# Mutational Analysis of a Minibinder Directed at a Ferredoxin Family Protein

The target was a ferredoxin family protein.

Target sequence: MAKINKKFKLFIDEELCKGCNICVELCNLHVFDISPKINNKGYYIPVPERIEDCNGCQICELSCPELSLILEEIRL

Starting binder sequence: SKELKRLRKKKIKKLANGGMDEEENKLRDNFDDMIDNAKSDGEKKDLEKKKDKALDNAKTLEKTVKKQKKKIDKEEQQG

This is the structural model for those sequences.
Amino acid sequence: MAKINKKFKLFIDEELCKGCNICVELCNLHVFDISPKINNKGYYIPVPERIEDCNGCQICELSCPELSLILEEIRL
Amino acid sequence: SKELKRLRKKKIKKLANGGMDEEENKLRDNFDDMIDNAKSDGEKKDLEKKKDKALDNAKTLEKTVKKQKKKIDKEEQQG
Repeated sequence: MAKINKKFKLFIDEELCKGCNICVELCNLHVFDISPKINNKGYYIPVPERIEDCNGCQICELSCPELSLILEEIRL
Repeated sequence: SKELKRLRKKKIKKLANGGMDEEENKLRDNFDDMIDNAKSDGEKKDLEKKKDKALDNAKTLEKTVKKQKKKIDKEEQQG
């Protein structure tokens, strides 16, 4: 059953991200796309295009070795 | 952004204060649940590989958190 009562927001620090795409690979709900956007170090940055599908598992946040992703629950 | 930097600093302090063990347990629990619900042996093996990668990366994250916590402490002592 989807967690339709909770909303999430992802903060991505584009300056810290090294484009390893571990978050894209590991997200079971396929929240991320790889963007044509390049940070100032030449890395392609993931984009949470489908953040509405996020269930709050935190796998992306906790598997990022740079801690460049922060997941926040939005409370209504 | 200032909000991102504030949220990241708060997270670093939480993780450095003994929170990494709890977070690694969350990773294990999440993957174990997905593995238990896997529909094929191929999906199960794929999820097991992802679990191993996530836990390895959590060890690297722990090192990052410790390094960044020391930097935060130094800045707060000076300011």

All structures were predicted, and every change in binding was computed from the modelled interfaces rather than measured.

(1) The first variant carried E23R in binder helix 2, where Glu23 lay against target Leu62. Predicted affinity was lower, and the starting design remained the reference, the best design so far. Arg23 added a hydrogen bond to the Leu62 backbone, but binder helix 1 lost contacts with target Phe11 and Ile70, which may have outweighed it.

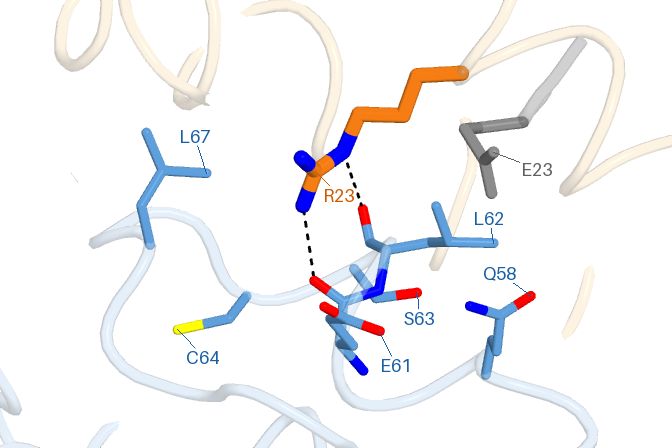
E23R near target Gln58, Glu61 and Leu62, with the old side chain in gray, the new one in orange and target residues in blue. Only one of the repeated predictions is pictured each time, with dashes for its possible hydrogen bonds; a bond that most other predictions lack is treated as absent in the text.

(2) K26Y replaced a helix 2 lysine that only grazed target Gln58. The variant came out ahead in the prediction and became the reference. Tyr26 rested on target Cys57 and hydrogen-bonded to its backbone, while binder Asn30 lost its own bond there and binder Lys11 reached target Leu67. The ring probably made better use of a position that had contributed little.

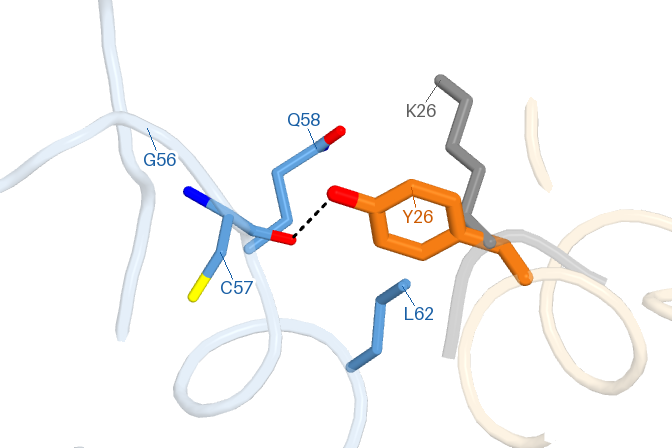
K26Y beside target Gly56, Cys57, Gln58 and Leu62.

(3) In binder helix 3, L61F enlarged a leucine that touched target Leu62 and Leu67. It was predicted to impair binding and was dropped. Phe61 kept both partners, but, despite some gains elsewhere, binder Arg8 and Lys11 no longer nestled against Leu67, and Arg8 lost its hydrogen bond to the backbone of target Glu66. The bulky ring may have disturbed helix 1.

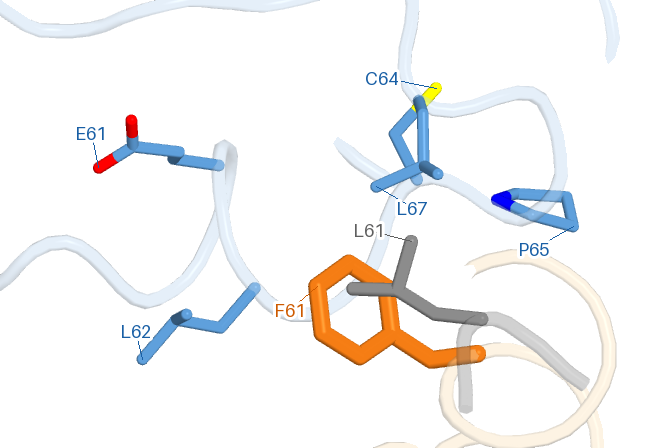
L61F among target Leu62, Pro65 and Leu67.

(4) E3K and L4V were made together in helix 1, where Glu3 contacted target Phe11 and Leu4 contacted target Phe11, Asp13 and Ile70. Predicted affinity was higher, and both mutations entered the reference. Lys3 stayed on Phe11 and formed a salt bridge with target Glu72, Val4 kept Phe11 and Asp13, and binder Lys5 gained a salt bridge with Asp13. Binder Leu7 exchanged Glu72 for Ile70. Better matching to this acidic patch may have helped, although neither mutation could be credited alone.

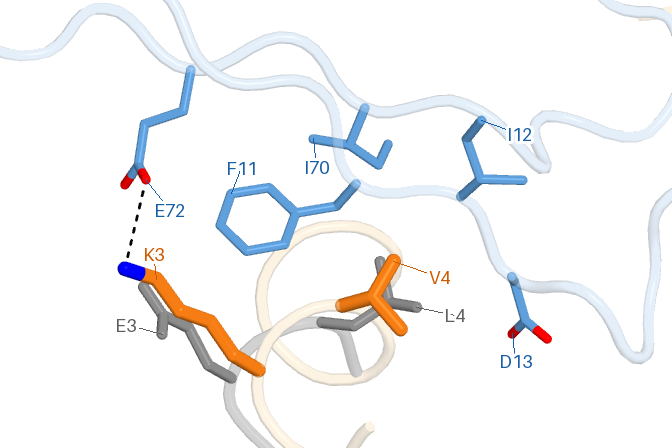
E3K and L4V with target Phe11, Asp13, Ile70 and Glu72.

(5) K11G removed a helix 1 side chain that lay across target Leu67 and Ile70. The variant came out far behind in the prediction and was discarded. It could not be placed reliably on the target, so its contacts were unknown. Glycine lacks the hydrocarbon stem of lysine and also destabilizes helices, and either effect could have contributed.

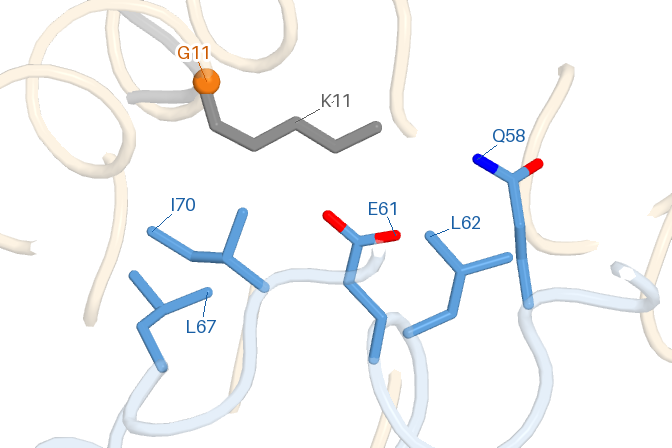
K11G near target Glu61, Leu67 and Ile70.

(6) K3F replaced the binder lysine that touched target Phe11 and paired with target Glu72. Predicted affinity was essentially unchanged, so Lys3 was kept. Phe3 retained the Phe11 contact without the salt bridge, and binder Leu7 lost target Ile70. The salt bridge therefore seemed dispensable, at least with an aromatic ring in its place.

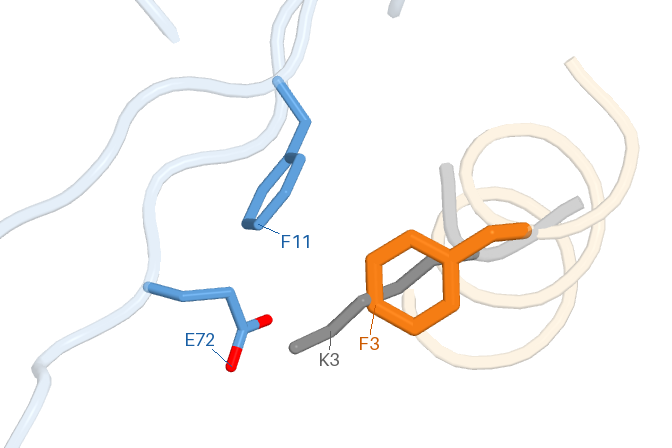
K3F beside target Phe11 and Glu72.

(7) N30L altered a helix 2 asparagine that now made only marginal contact with target Cys57 and Ile59. The mutation was predicted to improve binding and was carried forward. Leu30 settled against Ile59 with no other change in contacts, suggesting that a nonpolar side chain suited this hydrophobic neighbour better than an underused amide.

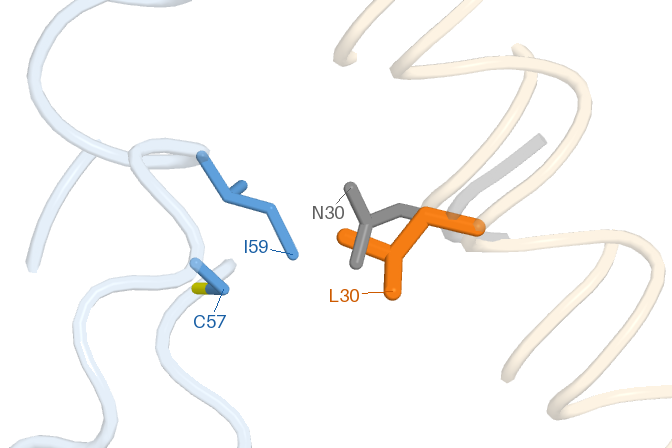
N30L with target Cys57 and Ile59.

(8) F31Y added a hydroxyl to the adjacent binder residue, Phe31, which also leaned on target Ile59. The variant came out level in the prediction, and the reference stood. Tyr31 made the same contact, and its hydroxyl apparently found no partner.

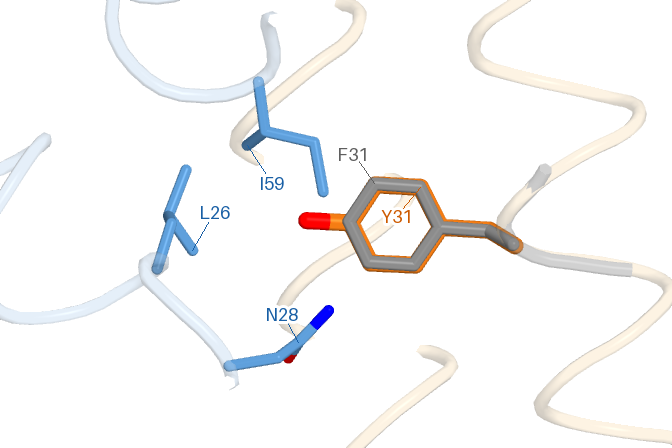
F31Y near target Leu26, Asn28 and Ile59.

(9) L47F changed a helix 3 leucine that scarcely reached target Asn28. Predicted binding was about the same, and the mutation was not retained. Phe47 remained just as peripheral, although binder Tyr26 gained contact with target Leu62. The position probably lay too far out for extra bulk to matter.

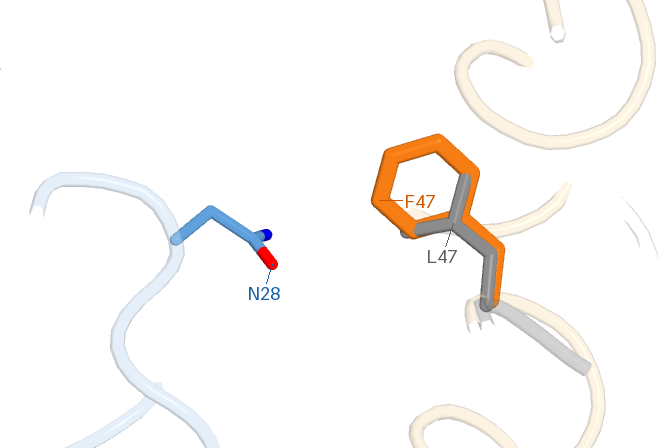
L47F and target Asn28.

(10) E23K returned to the helix 2 glutamate resting on target Leu62. Predicted affinity hardly moved, and Glu23 stayed. Lys23 kept that contact and hydrogen-bonded to target Gln58. Because lysine was tolerated, positive charge alone was unlikely to explain the earlier result with arginine.

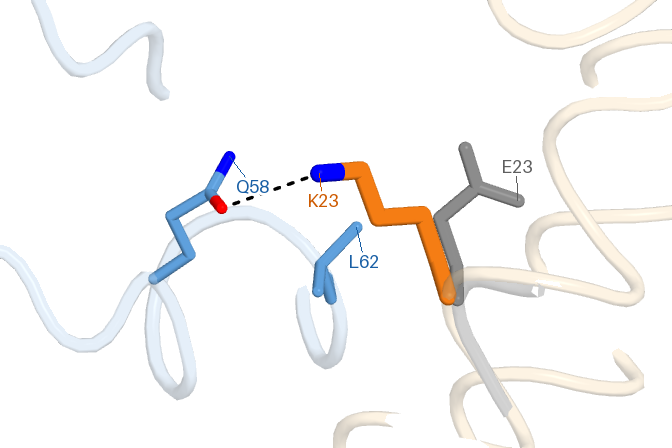
E23K beside target Gln58 and Leu62.

(11) L7E and R8L were combined in helix 1. Leu7 had touched target Phe11 and Ile70, while Arg8 had lain against target Leu16, Leu67 and Ile70 and hydrogen-bonded to the target backbone at Glu66 and Leu67. Predicted affinity was far lower, and the pair was rejected. Glu7 sat near the like charge of target Glu72, and Leu8 touched target Asp13, Leu67 and Ile70 without the backbone bonds. Repulsion and lost hydrogen bonding were both plausible causes.

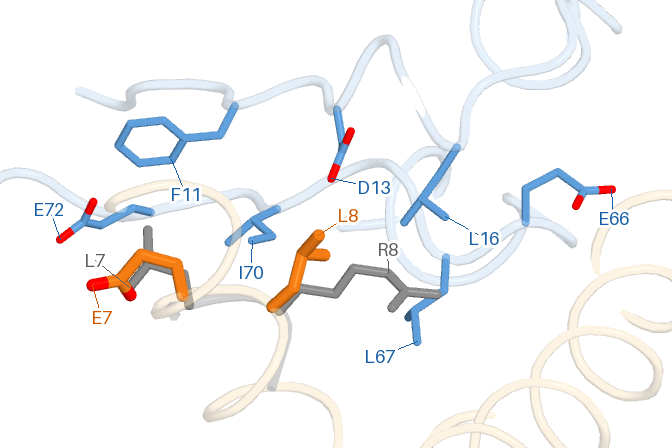
L7E and R8L among target Phe11, Glu66, Leu67, Ile70 and Glu72.

(12) Y26M and L30K replaced the helix 2 tyrosine bonded to target Cys57 and the leucine on target Ile59. This variant came out behind in the prediction and was set aside. Met26 touched target Gln58 and Lys30 touched Cys57. The loss of the backbone hydrogen bond, of the hydrophobic contact with Ile59, or of both probably accounted for the decline.

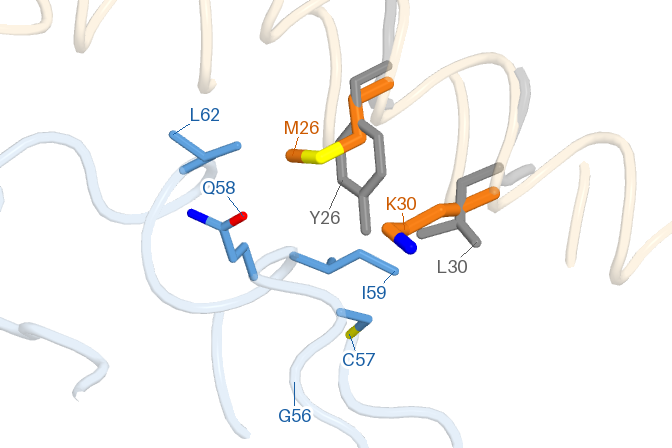
Y26M and L30K with target Cys57, Gln58 and Ile59.

(13) R8L was next paired with Y26M, replacing the binder side chains that hydrogen-bonded to the target backbone at Glu66 and Leu67 and at Cys57, respectively. The combination was predicted to impair binding severely, leaving the reference unchanged. Leu8 touched target Asp13 and Ile70, Met26 touched target Leu62, and those hydrogen bonds were gone, along with some contacts from binder helices 1 and 3. Both variants containing R8L had fallen steeply, which pointed to Arg8, although that mutation was never tested alone.

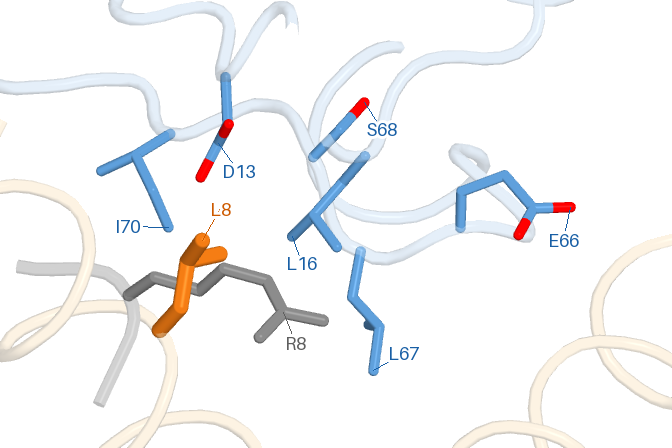
R8L near target Asp13, Glu66, Leu67 and Ile70.

(14) L27R and L61D introduced charges at binder Leu27 in helix 2, which contacted target Ile59 and Leu62, and binder Leu61 in helix 3, which contacted target Leu62 and Leu67. Predicted affinity was much lower, and neither mutation was kept. No dependable binding arrangement emerged. Burying charges against this hydrophobic patch was probably costly, but the two effects could not be separated.

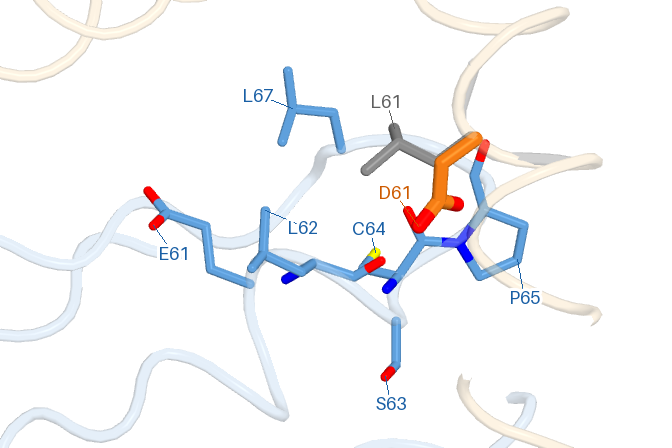
L61D, with the variant laid onto the earlier design's pose, near target Leu62, Pro65 and Leu67.

(15) L61V shortened the same binder leucine on target Leu62 and Leu67. The prediction placed the variant behind the reference, so Leu61 stayed. Val61 touched target Ser63 and Leu67 but no longer Leu62, and binder Lys11 lost Leu67. With phenylalanine also disfavoured, the site appeared to prefer the size and shape of leucine.

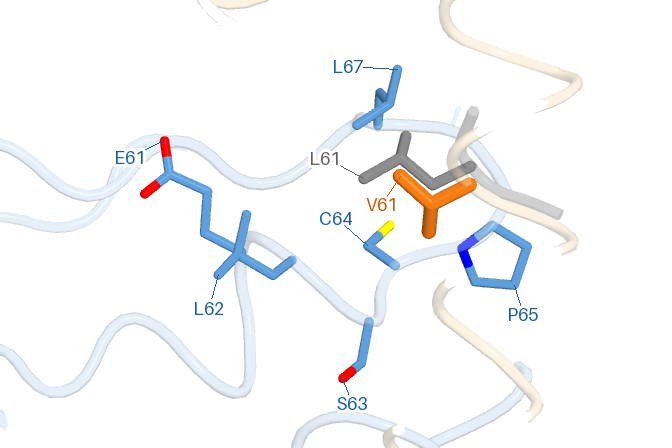
L61V among target Leu62, Ser63 and Leu67.

(16) I12M and N57D changed a helix 1 isoleucine that brushed target Leu67 and a helix 3 asparagine that contacted target Ile22 and Ser63. Together they were predicted to impair binding and were not adopted. Met12 engaged Leu67 more fully and Asp57 kept both neighbours, but binder Lys53 lost its salt bridge with target Glu25. The new negative charge may have disturbed that pairing, though a cost from Met12 could not be excluded.

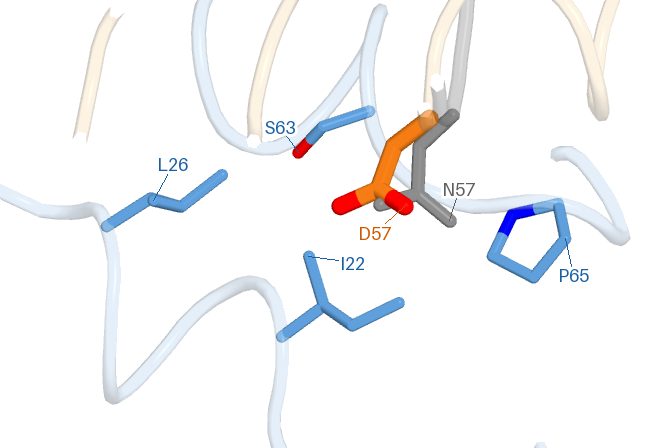
N57D with target Ile22, Leu26, Ser63 and Pro65.

(17) L7A trimmed the helix 1 leucine lying on target Phe11 and Ile70. Predicted affinity was comparable, and the reference was retained. Ala7 still touched both residues, and binder Ile12 gained contact with target Leu67. A large side chain thus seemed unnecessary here, so any harm from the earlier L7E more likely came from its charge.

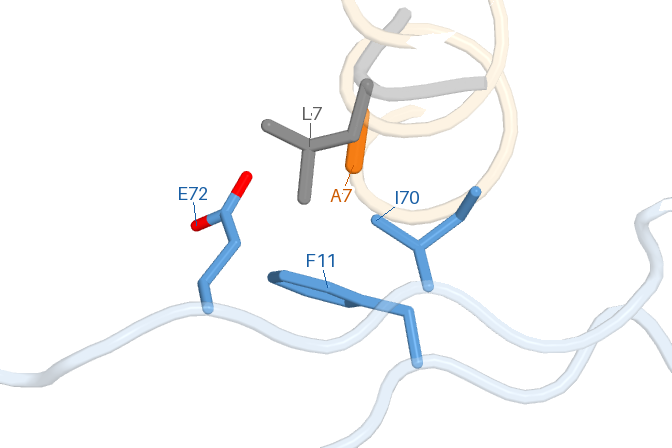
L7A beside target Phe11, Ile70 and Glu72.

The best design overall carried E3K, L4V, K26Y and N30L. Its interface was modelled with confidence, and its predicted affinity was far higher than that of the starting design.

Final binder sequence: SKKVKRLRKKKIKKLANGGMDEEENYLRDLFDDMIDNAKSDGEKKDLEKKKDKALDNAKTLEKTVKKQKKKIDKEEQQG

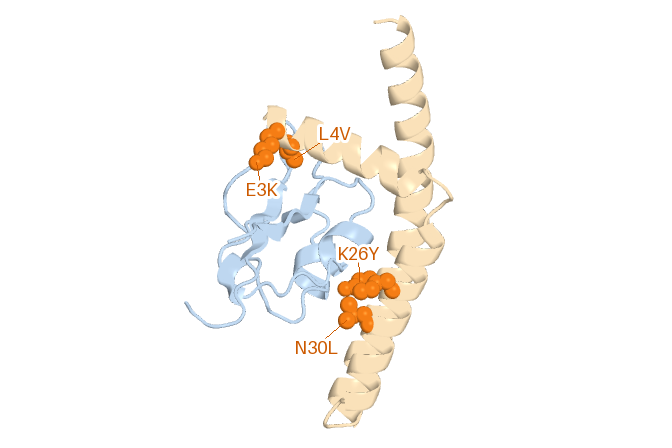
The final complex, with the target in pale blue, the binder in pale orange and the side chains that differ from the start as orange spheres.

The predictions favoured a binder that covered target Ile59, Leu62, Leu67 and Ile70 with nonpolar surface while hydrogen-bonding to the nearby backbone. In binder helix 1, this meant long side chains: Arg8, bonded to the target backbone at Glu66 and Leu67, and Lys11, lying across Leu67 and Ile70 and pairing with target Glu61. Binder Lys3 and Val4 were favoured jointly beside target Phe11 and its acidic neighbours. In binder helices 2 and 3, the preferred set was Tyr26 against target Cys57, hydrophobic residues at positions 27, 30 and 31 around target Ile59, and leucine at position 61.

Binder positions 3, 7, 31 and 47 tolerated the single mutations tried without benefit, and position 23 accepted lysine but not arginine. The predictions disfavoured glycine at position 11 and either phenylalanine or valine at position 61. On the less direct evidence of paired mutations, they also argued against giving up the backbone hydrogen bonds of Arg8 or Tyr26, placing charges at positions 27, 30 or 61, and introducing acidic residues at positions 7 or 57.